The target was a SnoaL-like domain-containing protein from Streptomyces, with the sequence MTEHPTPLHTLYGRWLEDLWNGDPSVAAEIVSPDFVGHWPDHEVHGPDGLAAAVRETHAMFDGVSFTLAVGPLVDGDMVAGRWIGSGKSRQGTARFIGNDILRARDGLFTEYWVATVVLP

The site comprised one face of a helix and the neighbouring strands and loops. The starting design was a helical minibinder of 94 residues: SMELTEKEKDSIVEDAIEFAKKFVRELGTSFPRALSMSLTFLRTLAVVVMSQKFGNATPEEFEKALEKEMKILKKRFLKKYKKFEKEEKKRRGL

Computed backbone of the complex, before any changes:
């Protein structure tokens, strides 16, 4: 049972709702200039790189959305969350799951690891 | 058997190619990154179509069928992507 949100609980909320479900341009408010994001096959650097990744995701699917399924869990400067994603394509609705791991410093995320898979 | 029709394969490949073109031309995505993202998108589309058709398959049956279909889809997509990349570089003088 979560009694009070911490700053990192709040920051993860912005990561999911304001950025991934919202406006890519807010990336610089959420991640540091030295941010590195680790996808399974590539890296994303800085707020501009992250904003581009979000725009690419939004362009891939119509009406893309991410819903928190587990967490966020916060321990020190680390945050973990599990999400369910969906988006429409011309072939039908795609569904995804993923796990986020994030490191924070000075109220901003500095590093991100994501594992994701498309669901049947 | 759990196979996509030729029409379904063509449609999936064409959607992935349109996605790749959009990324390179409209978003300025590099060719290696656009290729990687488009292959992920290709797999996603295949799962969407196959899951609609083969809902009673076990996870093991589905994964085996998907792997088989993906070999065909990737080969066709890569052929079209390489043609697009060559033509696009020529237009840009690269």

All structures and outcomes were computed, and none was tested by experiment. Each variant carried mutations in the binder and was compared with the parent, the best design up to that point.

The I12F variant was predicted to be a much weaker binder than the parent. Ile12, in the binder's first helix, had only grazed target Gln91, and with phenylalanine no reliable complex emerged. So marginal a contact did not explain the loss.

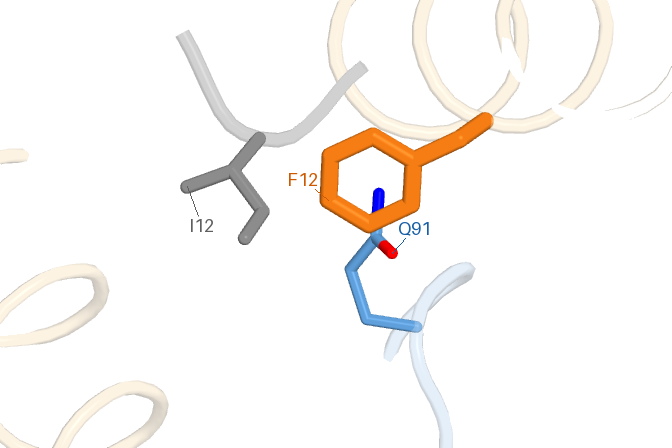
I12F overlaid on the parent's pose near target Gln91, with the old side chain gray, the new one orange and target residues blue. The close-ups each come from a single predicted structure, whose polar contacts are dashed; a bond that most other predictions lack is treated as absent in the text.

With V47F, modelled binding deteriorated sharply. Val47, in the second helix, had rested against target Val118 and Pro120. The variant could not be placed with confidence, suggesting that a ring was too bulky for this nonpolar patch.

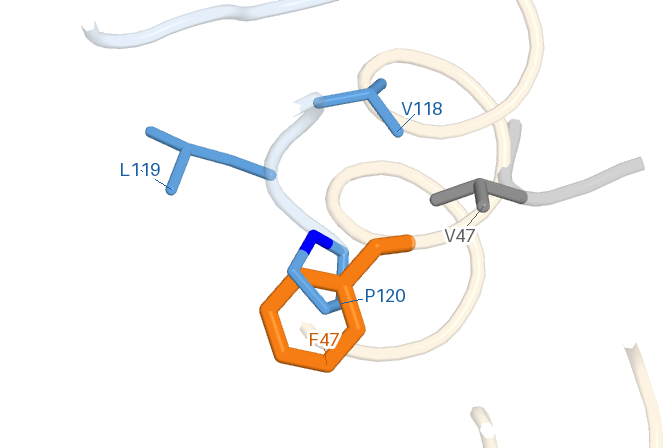
V47F overlaid on the parent's pose beside target Val118, Leu119 and Pro120.

When the binder took on F19Y, its predicted engagement with the target was preserved. Tyrosine kept this first-helix position against target Met60 and also reached Ala59, but its hydroxyl brought no evident benefit, and the parent was retained.

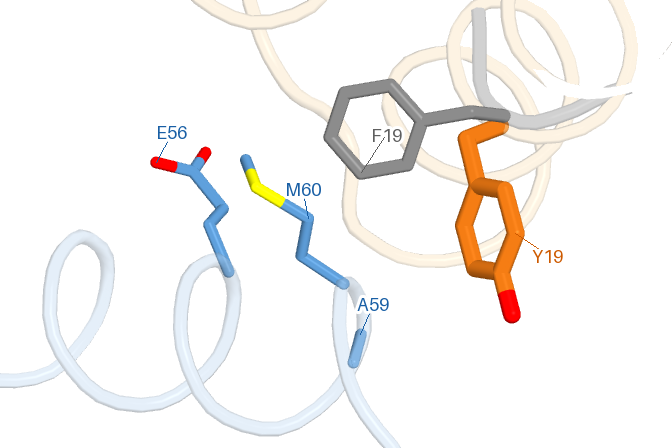
F19Y with target Glu56, Ala59 and Met60.

Carrying E18Y, L27K and V48Q, the modelled complex appeared far less stable, and no dependable pose was found. In the parent, Glu18 had brushed target Arg90, Leu27 had met Glu56, and Val48 had lain across Gln91 to Ala94. Replacing nonpolar side chains with polar ones may have been costly, although no mutation could be singled out.

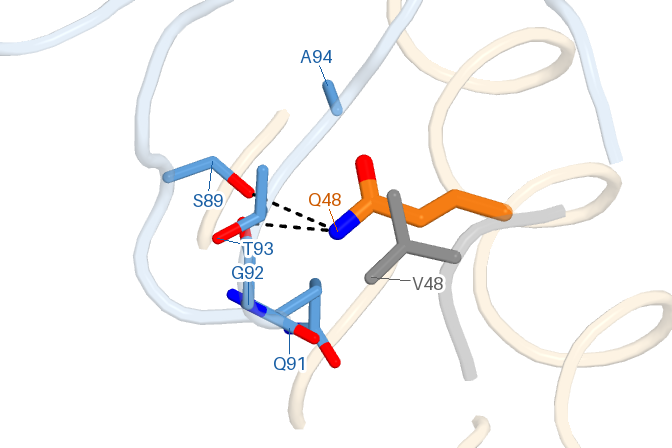
V48Q with target Ser89 and Gln91 to Ala94.

The S11E, V48L and F62L variant was computed to be a much weaker binder, again without a credible pose. Ser11 had hydrogen-bonded to target Gln91, and the binder's Phe62, in the third helix, had covered Pro120. Disturbing either, or crowding the target with a longer side chain at position 48, could have been responsible.

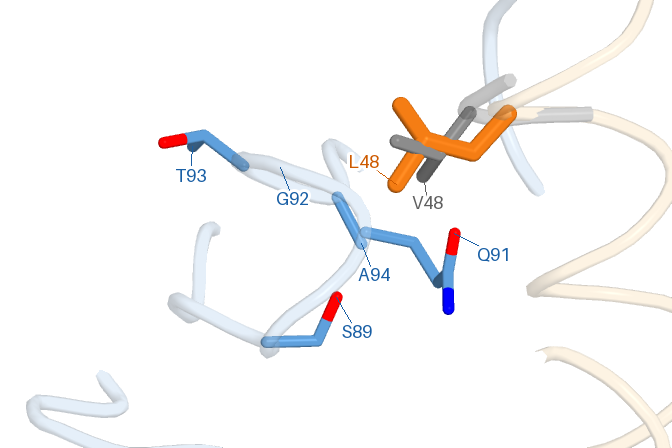
V48L with target Ser89 and Gln91 to Ala94.

With F41L, predicted binding improved. Leucine touched the same target residues, Met60 and Phe61, as phenylalanine had from this second-helix position. The contacts alone did not explain the gain, though a smaller, still hydrophobic side chain may have fitted more comfortably. This variant became the parent.

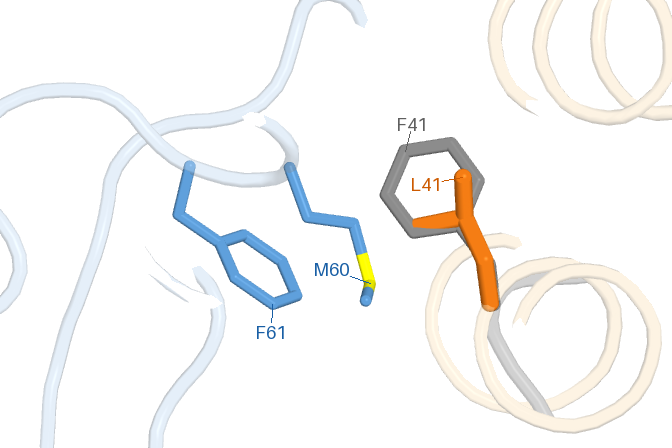
F41L with target Met60 and Phe61.

When L27I and R33E were introduced, the expected engagement was impaired. Ile27 stayed against target Glu56, but Glu33 replaced a salt bridge to that residue with a nearby like charge. Repulsion was the likeliest cause, and new contacts from the binder's Glu33 and Ser36 to target His42 apparently did not compensate.

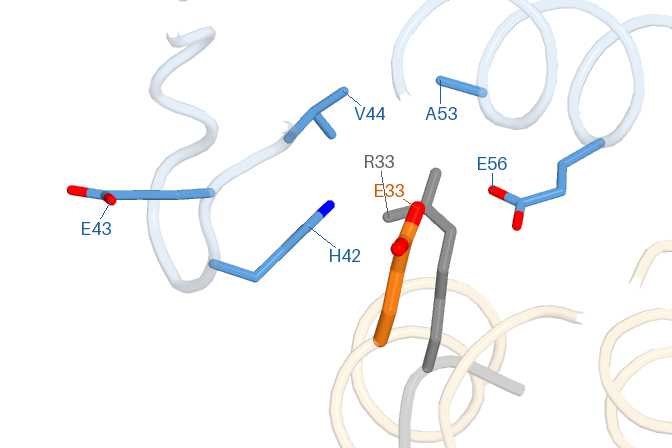
R33E with target His42, Glu43, Val44, Ala53 and Glu56.

Carrying L27A, L45Y and V47A, the predicted complex was far less stable. Ala27 lost steady contact with the target, and Ala47 left Pro120 and scarcely reached Val118. Tyr45 added target Ser89 to its Gln91 contact, but the binder's Gln52 lost its hydrogen bond to the Gln91 backbone. The alanines probably left the interface underfilled.

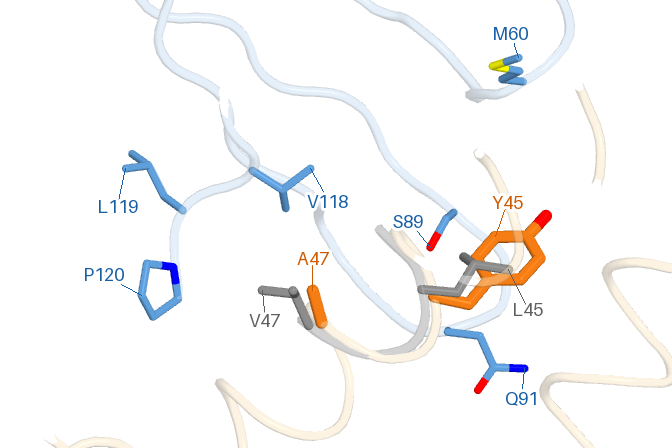
L45Y and V47A with target Met60, Ser89, Gln91, Val118 and Pro120.

The I12T, R33Q and L45V variant was modelled as a much weaker binder and had no trustworthy pose. Neutral glutamine could not reproduce the salt bridge from Arg33 to target Glu56, while the other mutations shortened side chains facing Gln91. Their separate effects remained unresolved.

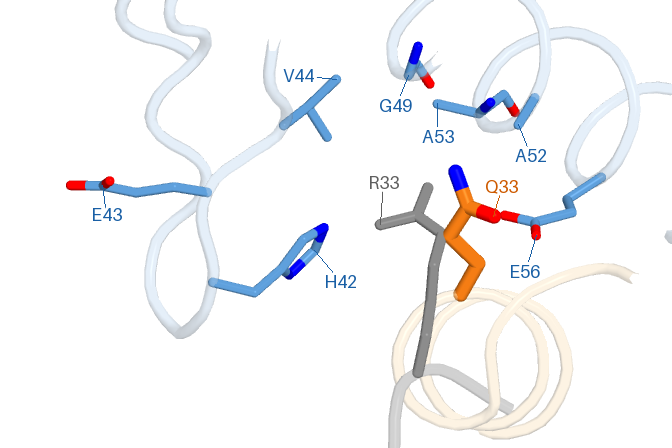
R33Q overlaid on the parent's pose near target His42, Val44 and Glu56.

With F19L, L41S and L45P, computed binding fell steeply. Leu19 kept target Ala59 and Met60, and Pro45 kept Gln91, but Ser41 lost Phe61 and hardly met Met60. A salt bridge from the binder's Glu18 to Arg90 also disappeared. Serine was probably too small and polar for this patch, and proline may have distorted the second helix.

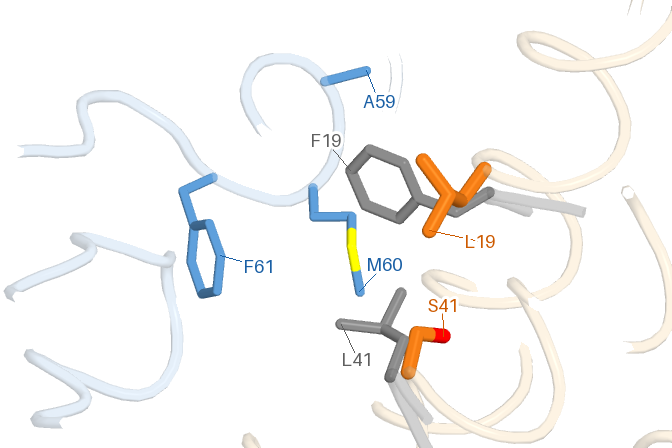
F19L and L41S with target Ala59, Met60 and Phe61.

When the binder acquired A16V, F19Y and T44I, its predicted engagement was enhanced. Val16, like alanine, made no persistent target contact, while Tyr19 gained a hydrogen bond to target Asp62. Ile44 met the same target residues as threonine, Phe61, Phe96 and Val118, although Leu41 slipped off Phe61. A fully nonpolar side chain at 44 plausibly suited these neighbours, and F19Y alone had made little difference earlier, but the credit could not be assigned. All three mutations were carried forward.

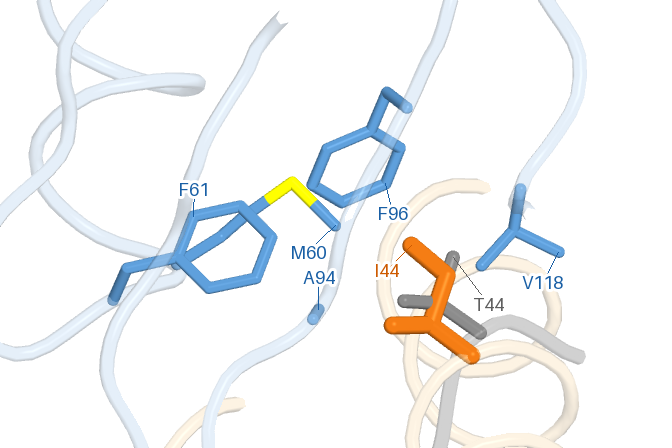
T44I with target Met60, Phe61, Ala94, Phe96 and Val118.

Carrying S11A, D15E and R33F, the complex appeared much less stable in the prediction. Ala11 and Glu15 still hydrogen-bonded to target Gln91, but Glu15 traded the salt bridge with Arg90 for a bond to its backbone. Phe33 lay against His42 and Glu56 without arginine's hydrogen bond or charge pairing. The lost electrostatic attraction probably mattered.

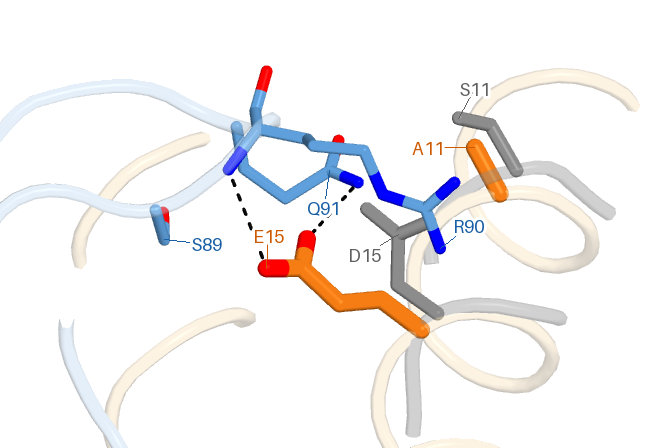
D15E and S11A with target Ser89, Arg90 and Gln91.

The I12T, M37L and L45N variant was predicted to bind far more weakly. Thr12 remained peripheral, and Leu37 added target Met60 to its Glu56 contact. Asn45, however, only skimmed Ser89 and Gln91, and the hydrogen bonds from the binder's Ser11 to Gln91 and Tyr19 to Asp62 were lost. A looser hold around Gln91 may have contributed.

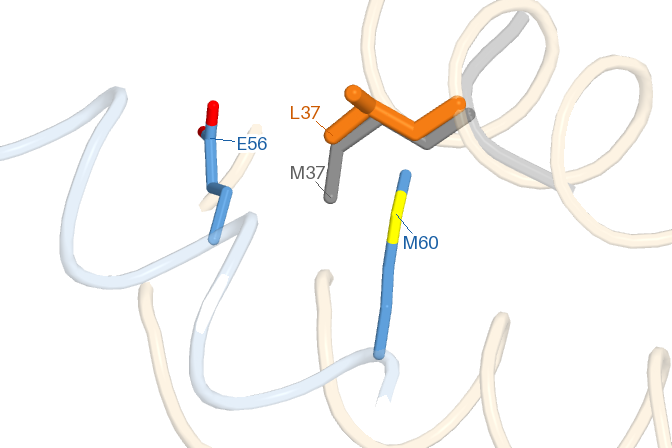
M37L with target Glu56 and Met60.

With F23L and L45Q, modelled binding improved. Leu23 met target Glu56 in place of Ala59 and Met60, and Tyr19 switched its hydrogen bond from Asp62 to the Glu56 backbone. The binder's Lys22 and Leu27 gained contacts with Ala59 and Arg55, respectively, suggesting that the smaller residue at 23 let the first helix settle differently. Gln45 remained against Gln91, perhaps helped by being longer than asparagine. Neither mutation was tested alone, and both passed into the new parent.

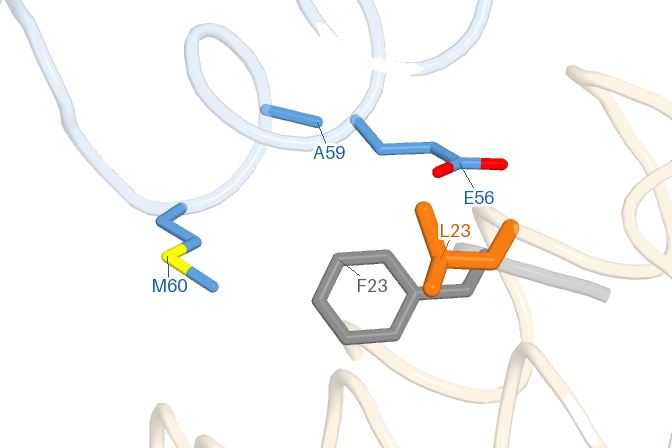
F23L with target Glu56, Ala59 and Met60.

When T29S was introduced, engagement was predicted to hold steady. Serine kept the hydrogen bond from this binder loop to target Glu56, so the threonine methyl seemed dispensable. The parent remained unchanged.

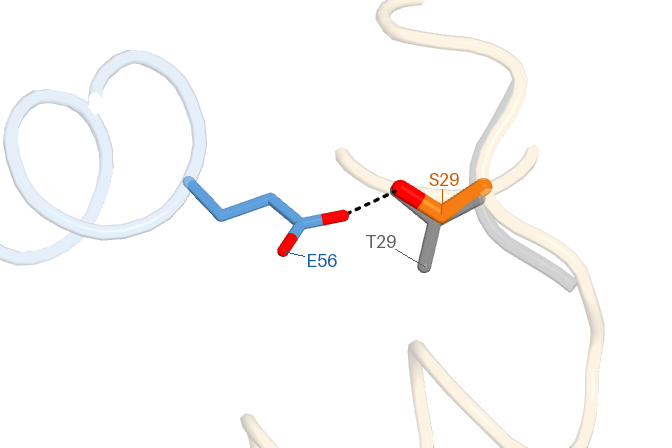
T29S with target Glu56.

Carrying V48A alone, the computed complex appeared less stable. Valine had spanned target Gln91, Gly92, Thr93 and Ala94, whereas alanine made only glancing contact with Gln91 and Thr93. The missing methyl groups evidently helped to fill this surface.

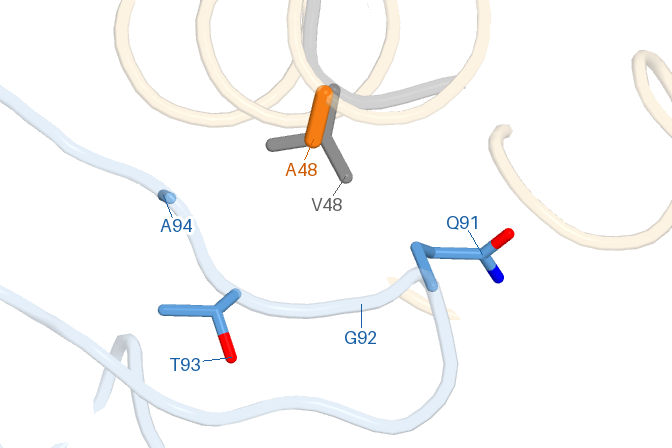
V48A with target Gln91, Gly92, Thr93 and Ala94.

The R33N, V48H and S51F variant was expected to be a much weaker binder. Asn33 lost target Glu56 and only just reached His42. His48 hydrogen-bonded to the backbone of Gln91 and Thr93 but lost Ala94. Phe51 met Pro120, as serine had, while the binder's Phe62 lost that contact, possibly through crowding. The new hydrogen bonds apparently could not offset these losses.

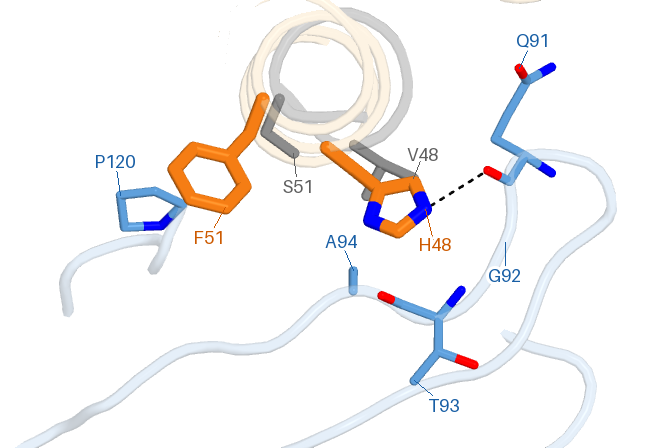
V48H and S51F with target Gln91 to Ala94 and Pro120.

The best design therefore combined A16V, F19Y, F23L, F41L, T44I and L45Q. It had a confidently modelled interface and was predicted to bind far better than the starting design. Its sequence was SMELTEKEKDSIVEDVIEYAKKLVRELGTSFPRALSMSLTLLRIQAVVVMSQKFGNATPEEFEKALEKEMKILKKRFLKKYKKFEKEEKKRRGL

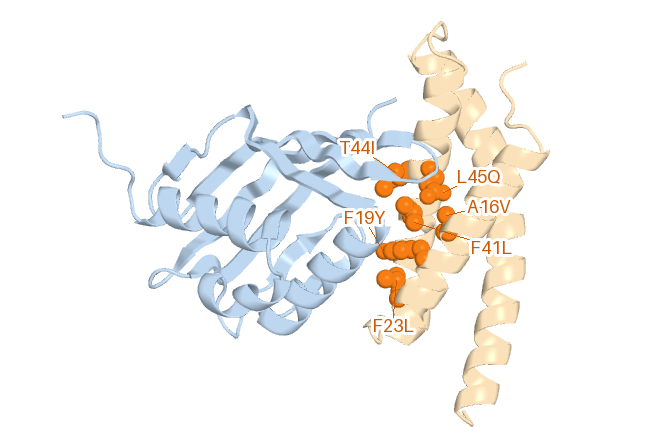
The final complex, with the target pale blue, the binder pale orange and the mutated side chains as orange spheres.

Overall, the predictions favored moderately sized hydrophobic side chains along the binder's second helix: leucine at 41 against target Met60, isoleucine at 44 against Phe61 and Val118, valine at 47 against Val118, and valine at 48 across Gln91 to Ala94. Only the preferences at 41, 47 and 48 rested on single mutations. Tyr19, Leu23 and Leu27 of the binder covered the target helix, and its Phe62 covered Pro120.

Around this core, the favored designs matched the target's polar groups. Target Glu56 was paired with arginine at 33 and a small hydroxyl side chain at 29, Arg90 with aspartate at 15, and Gln91 with serine at 11 and, in the best design, glutamine at 45. Every variant that replaced Arg33 fared worse, though always alongside other mutations. The predictions argued against phenylalanine at 12 or 47 and alanine at 48 and, less directly, against larger residues at 48, an acid beside Glu56, proline within the second helix and small side chains that left the core underfilled.